Scientist: The binder covers a broad surface of Mesotoga 2-deoxyribose-5-phosphate aldolase, including strand edges, a glycine-rich loop and hydrophobic patches on helices.

The target sequence is MEQIDRFSKRFDSTLLKATATVKESEVFIDDSISYGFRAIVVPWYLMDRVVRKVRGTDISAACGAGFPFGFETTETKAYMIRQSLRLGPEVRDIDITANISAMKSGDWDYFEREISYLSGLLKNVICKVIIEVSYLDAVEIEKACSILMKLPHVDFIKTGTGYGSRATTVEDVRIIKRV

The starting binder is MTKEEILEYDKDLPKIFVEPNGAKKKPSKEELIEFYLEVMKEVAGMDKKELEKFKKFLKKNEKFLDKYGSLSLPA

Here is the predicted structure of the unmutated complex.
């Protein structure tokens, strides 16, 4: 199998479907390592297998909290983060799904307090916040991004979960880029 | 690696991760390639020479296109 192109490091390789078997997940991990992707995600109860298989590499075992709708309580998301971090130092990314219900309710204070608290748990780990643009209008995308850009421990804004109401558009990405 | 070492190593990576997929609709491999190329060209400003290299990468590895996750944009 051909070795790593620098473009592989632009992708987080993700297998998050309800029907993913253990065997399918293990094959997916091995293939993802061989291509040298930036991070690997499988169903969360199998992330210990990612941690073990990527040990000694620069590849992240990327875990999540609140996926895919983000409407768990902040304390539940915090528990998921702490349990993920316990898997090992190979967990170098946490993807937090923001509370979509809070954003659609215009409760930007709740949105900000939750992400500020949760990202504060991630001072030593890459923090990606998923805003799920498929449920937001342009004003909401801009508002969410302007808040996130002020939070010192939020490293990346991620457009969606793959479970949103529509595909991400180029215009969605332009709106985020302009902020 | 510490978070700071990771961020320094990836300093050419943008602050945006792009998830192309929505709910139950699964784009074709051709549609995914076109979307990735359009985002890199129009939003990330990737030049024509780099875009050609990226296109070759996507075609070479197309068997993973239906399982690719998020794309990070260059700075």
């Amino acid at each position: 199998m051909e070795q790593i192109d620098r473009f592989s490091k632009r992708f987080d390789s993700t297998l998050l479907k309800a029907t993913a078997t253990v065997k399918e997940s293990e094959v997916f991990i091995d293939d993802s390592i061989s291509y040298g992707f930036r991070a690997i995600v499988v169903p969360w109860y199998l992330m210990d297998r990612v941690v073990r298989k990527v040990r000694g590499t620069d590849i992240s075992a990327a875990c999540g909290a609140g996926f895919p709708f983000g409407f768990e309580t902040t304390e539940t998301k915090a528990y998921m983060i702490r349990q993920s971090l316990r898997l090992g130092p190979e967990v170098r990314d946490i993807d937090i799904t923001a509370n979509i219900s809070a954003m659609k309710s215009g409760d930007w204070d709740y949105f900000e307090r939750e992400i500020s608290y949760l990202s504060g748990l991630l001072k030593n780990v890459i923090c990606k916040v998923i805003i799920e643009v498929s449920y937001l209008d342009a004003v909401e995308i801009e508002k969410a991004c302007s808040i996130l850009m002020k939070l010192p421990h939020v490293d990346f804004i991620k457009t969606g979960t793959g479970y949103g109401s529509r595909a991400t558009t180029v215009e969605d990405v332009r709106i985020i880029k302009r902020v | 690696m510490t978070k700071e070492e990771i961020l320094e190593y990836d300093k050419d990576l943008p602050k945006i991760f792009v998830e192309p997929n929505g709910a139950k609709k699964k784009p074709s491999k051709e549609e995914l390639i076109e979307f990735y190329l359009e985002v890199m060209k129009e939003v990330a400003g990737m030049d024509k020479k780099e875009l050609e290299k990226f296109k070759k990468f996507l075609k070479k590895n197309e068997k993973f296109l239906d399982k690719y996750g998020s794309l990070s944009l260059p700075a």

Colleague: None of these binders has been made or tested, so every structure and binding effect is a prediction.

Scientist: Binder K3, in the first helix, lies against target N124, V125 and I126 and forms a salt bridge with D155. Binder P20 grazes target A167 and T168. Can I order K3S+P20I without worrying about losing binding?

Colleague: No, predicted binding drops. I20 gains a backbone hydrogen bond with target T168, but S3 has no steady partner and binder I6 loses its contacts. Serine may be too short to anchor this helix.

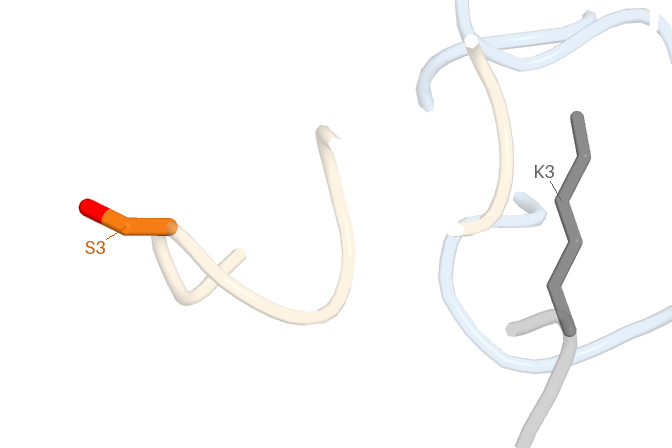
K3S with the old binder overlaid on the new pose, old side chain gray and new orange; target residues, blue in other close-ups, are too distant to appear. Throughout, dashed lines are the polar contacts of just the one model drawn; the description keeps to bonds found in a majority of the models.

Scientist: In the binder's first strand, I16 rests on target I176 and K177, and V18 on target V173. Would I16L+V18N tighten or loosen the grip?

Colleague: Loosen it, by prediction. The pose shifts, and both residues make backbone hydrogen bonds elsewhere, along target R10, D12 and T14. The original hydrophobic pair probably helps position the strand.

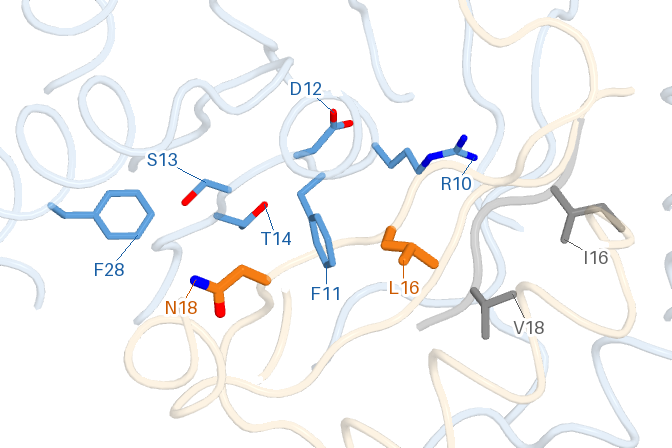
I16L+V18N near target R10, F11, D12 and T14, with the old binder overlaid on the new pose.

Scientist: Binder loop residue E19 lies along target G160 to G162. In the third helix, E50 and K63 skim target F7 and Y35. Does E19Q+E50R+K63L make this a weaker binder?

Colleague: No, computed binding is about unchanged, so the baseline stays. Q19 keeps the same contacts. R50 pairs with target D5 but approaches the positive R10, and binder K60 loses target E2, so the charge effects may cancel.

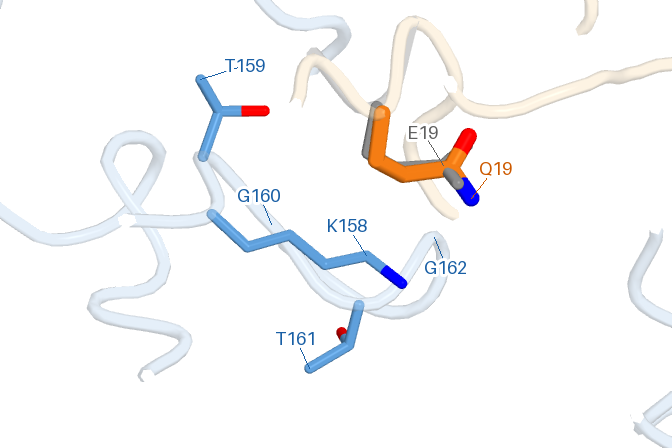
E19Q beside target K158 to G162.

Scientist: Binder K15 bonds to target I157, backbone to backbone. Binder F57 sits among target D5, F7, S8 and F11, and binder L71 against target R10 and F11. Is K15L+F57W+L71I safe to order?

Colleague: No, binding is expected to fall. Those contacts persist and W57 adds a hydrogen bond to target D5, while binder K60 loses target E2. The contacts don't clearly explain the drop.

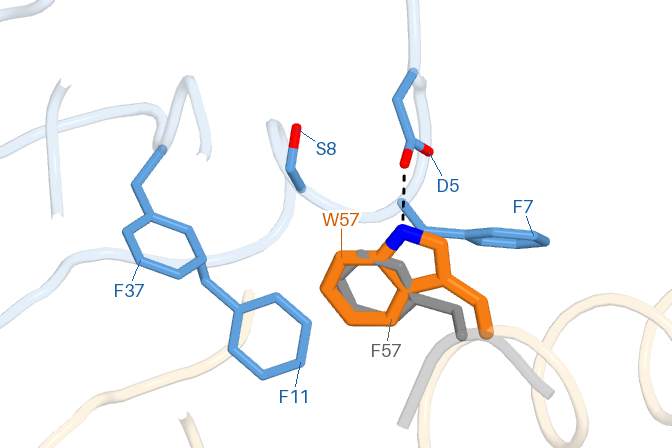
F57W among target D5, F7, S8 and F11.

Scientist: Binder V18 touches target V173, and F35, in the binder's second helix, covers target T168 to V170. Would V18T+F35S tighten or loosen the hold?

Colleague: Loosen it, the prediction says, with no reliable pose to read contacts from. Making both side chains polar plausibly undermines this hydrophobic patch.

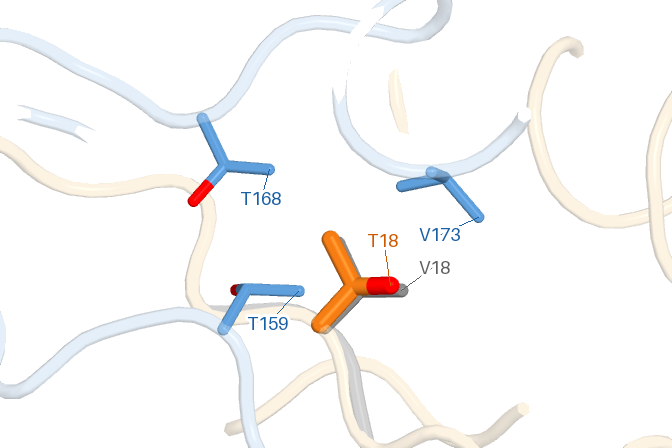
V18T with target T159, T168 and V173.

Scientist: Binder loop residue P14 brushes target R10 and F156, and F57 still sits by target F7 and F11. Does P14D+F57Y weaken the binder?

Colleague: No, it is predicted to be stronger and becomes the baseline. D14 forms a salt bridge with target K177. Y57 keeps the aromatic packing and hydrogen-bonds to target S8, presumably through its hydroxyl. Either swap could contribute.

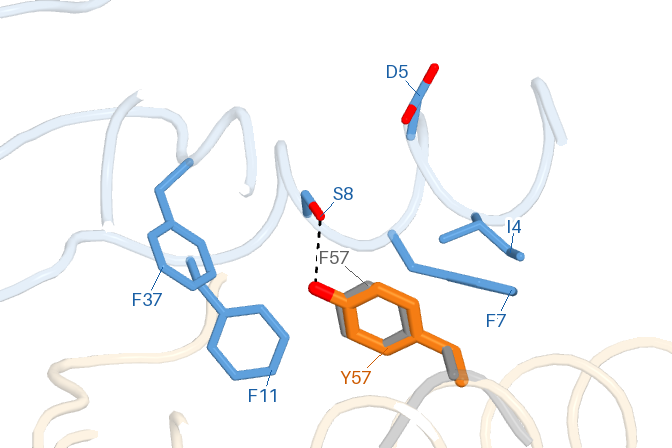
F57Y among target F7, S8 and F11.

Scientist: Binder L7, in the first helix, leans on target I126 and D155, while K15 holds the backbone of target I157. Can I order L7I+K15L without losing binding?

Colleague: No, predicted binding falls sharply. L15 keeps the backbone bond and touches target F156, but I7 loses target I126 and hardly reaches D155. Isoleucine's branch near the backbone may fit poorly here. However, both mutants containing K15L fare worse, so it may share the blame.

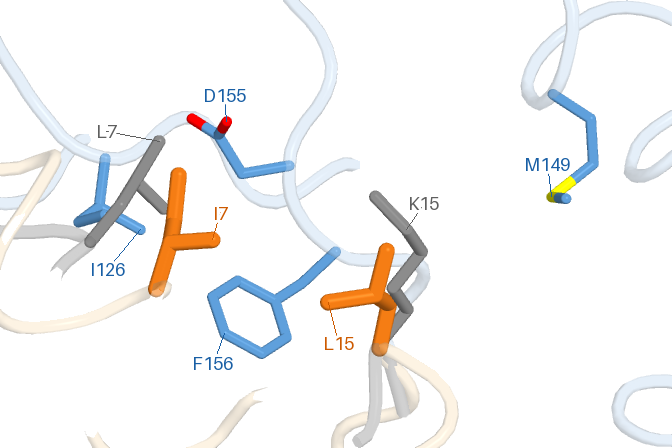
L7I+K15L near target I126, D155 and F156.

Scientist: Binder D12 grazes target R10. Binder F17 pairs with the backbone of target I157 and T159, its ring among D12, R38, K128, F156 and K158. Binder Y57 bonds to target S8. Would D12K+F17Y+Y57F tighten or loosen the grip?

Colleague: Loosen it, as modelled. K12 has no steady contact, Y17 hydrogen-bonds to target R38 instead of packing there, and F57 lacks the bond to target S8. That fits a preference for tyrosine at 57 without isolating it.

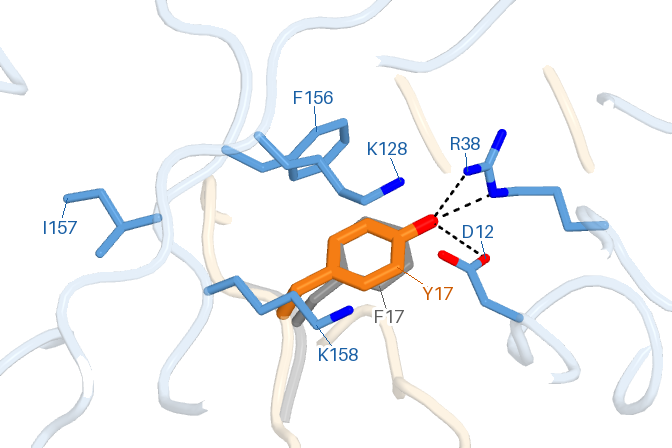
F17Y among target D12, R38, K128, F156 and K158.

Scientist: Binder E19 bonds through its backbone to target T159 and T168. Binder E50 now pairs with target R6 and touches F7. Does E19Y+E50Y give a weaker binder?

Colleague: No, predicted binding is much the same, and the baseline stays. Y19 keeps its contacts, probably because they rely on the backbone. Y50 stays on target F7 and trades the salt bridge for a hydrogen bond to R10.

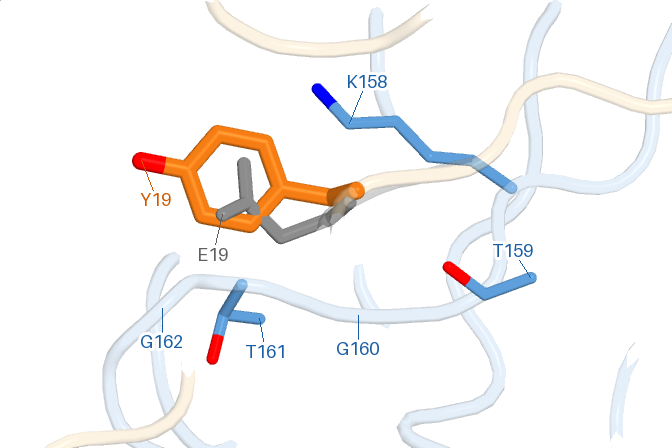
E19Y beside target K158 to G162.

Scientist: Binder loop residue A23 rests on target Y163 and bonds to the backbone of G162 and G164. Given E50's hold on target R6 and F7, can I safely order A23V+E50Q?

Colleague: No, expect binding to drop. V23 loses the bond to target G162, perhaps by crowding that loop. Q50 loses the salt bridge and, unlike tyrosine, scarcely reaches target F7.

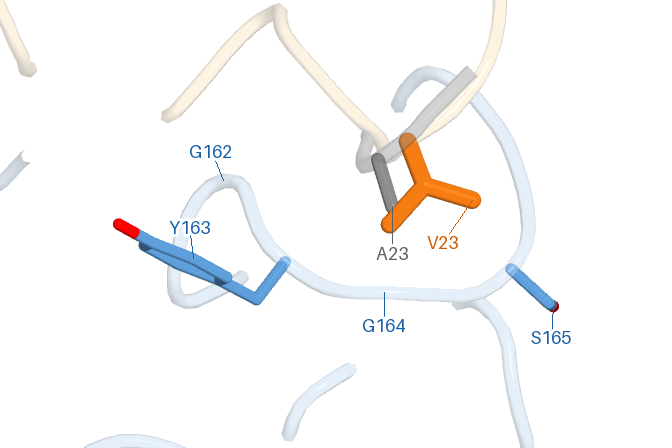
A23V beside target G162 to S165.

Scientist: Binder D14 pairs with target K177, and P74, in the binder's second strand, touches target R10. Would D14P+P74A tighten or loosen things?

Colleague: Tighten them, by prediction, making this the baseline. The restored P14 gives up the salt bridge and rests on target R10. A74 adds backbone hydrogen bonds to that arginine, and binder F64 and Y68 gain contact with target D31. Alanine has the backbone NH that proline lacks, which may improve strand pairing.

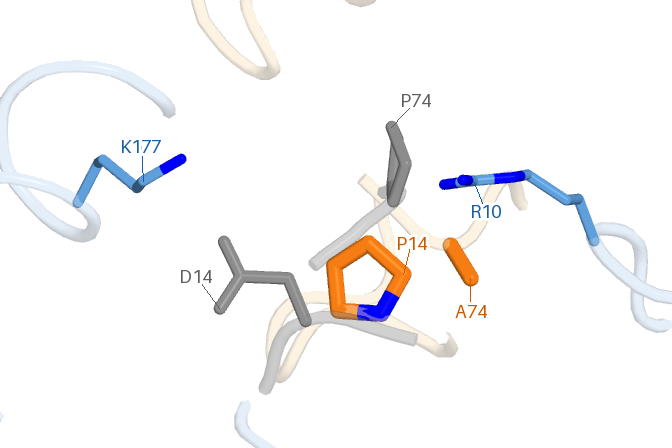
D14P+P74A with target R10 and K177.

Scientist: Binder Y9 hydrogen-bonds to target D58, and V43, in the binder's second helix, meets target V173 and K177. Does Y9E+V43I weaken binding?

Colleague: No, it is computed to be about level, so neither swap is kept. I43 also reaches target V170 and R174, while E9 has no steady partner. Gain and loss may offset each other.

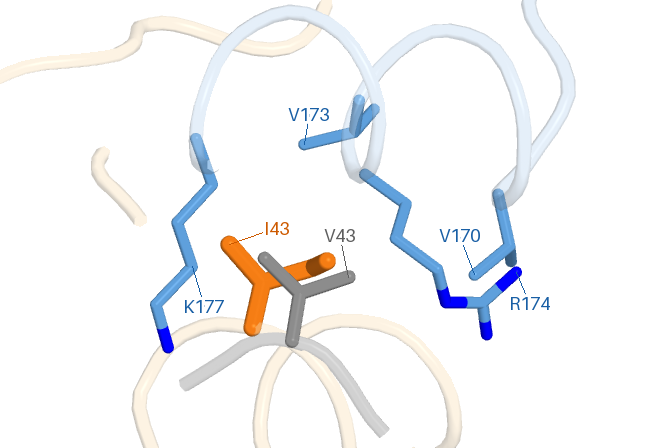
V43I against target V170, V173, R174 and K177.

Scientist: Binder K3 spreads along target L122 to I126 and pairs with D155, while binder K24 skims target S165. Can I order K3H+K24Q without worry?

Colleague: Yes, predicted binding holds steady, though the baseline stays. Q24 remains peripheral. Unlike serine, H3 still touches target V125 and I126 and hydrogen-bonds to D155, which may be enough anchoring.

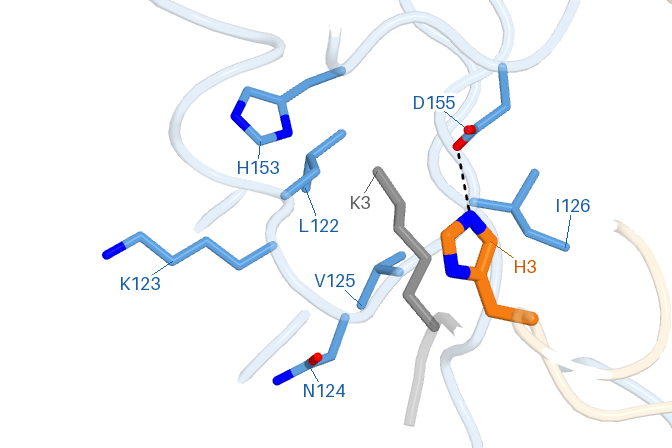
K3H near target V125, I126 and D155.

Scientist: Binder D12 now has no steady contact. In the third helix, K53 touches target F7 and N61 touches target Y35. Would D12N+K53E+N61I tighten or loosen the grip?

Colleague: Tighten it, as modelled, and this mutant becomes the baseline. E53 keeps target F7 and adds a salt bridge with R6. I61 covers target Y35 and F37, while N12 stays free. An acid beside arginine and a hydrophobic group against aromatic rings are both plausible contributors.

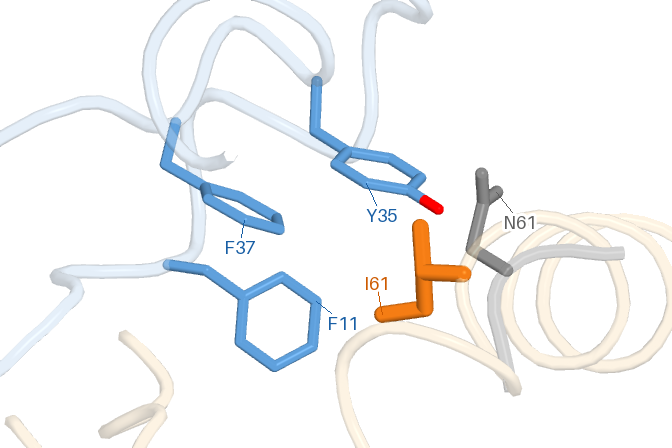
N61I near target F11, Y35 and F37.

Scientist: In the binder's loops, L13 rests on target F156, K24 brushes target S165, and P27 has no steady partner. Does L13F+K24E+P27L make a weaker binder?

Colleague: Yes, weaker by prediction. F13 leaves target F156 for R10, E24 has no steady contact, and L27 only grazes target A167. Binder I6 and L7 also lose packing, so the larger ring may unsettle the first helix.

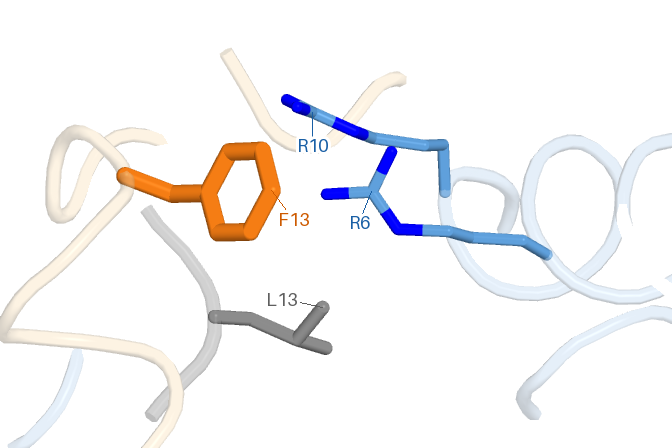
L13F near target R6 and R10, with the old binder overlaid on the new pose.

Scientist: Which design comes out best overall?

Colleague: The one carrying D12N+K53E+F57Y+N61I+P74A. It is predicted to bind far better than the start, with a confidently modelled interface.

Its sequence is MTKEEILEYDKNLPKIFVEPNGAKKKPSKEELIEFYLEVMKEVAGMDKKELEEFKKYLKKIEKFLDKYGSLSLAA

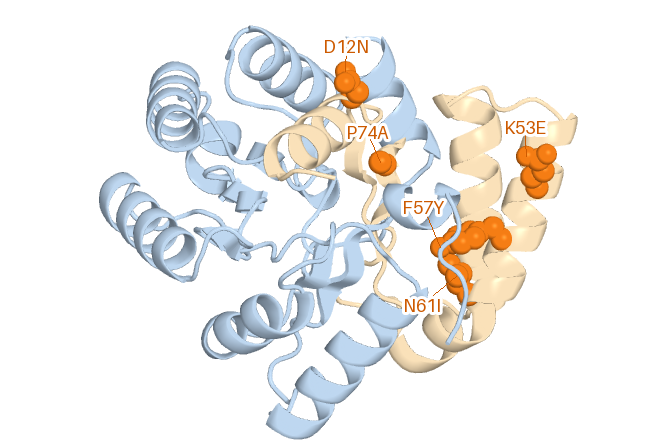
The final complex, target pale blue and binder pale orange, with side chains that differ from the start as orange spheres.

Scientist: So what does this target want from a binder?

Colleague: The swaps come in groups, so individual preferences are inferences. The predictions favor backbone pairing, with binder K15 and F17 along target I157 to T159, and binder S70 to A74 along target R10 to T14. Position 74 seems to benefit from a free backbone NH.

They also favor hydrophobic binder residues I16, V18, F35 and V43 over target T168 to K177. The binder's third helix does best with an acid at 53 for target R6, tyrosine at 57 for target F7, S8 and F11, and isoleucine at 61 for target Y35 and F37.

Elsewhere in the binder, they favor keeping leucines at 7 and 13, a small residue at 23, and a side chain at 3 that reaches target D155, while position 19 is tolerant. The swaps to avoid, on these predictions, are polar residues at 18 and 35, leucine at 15, and larger rings at 13 and 17 or tryptophan at 57.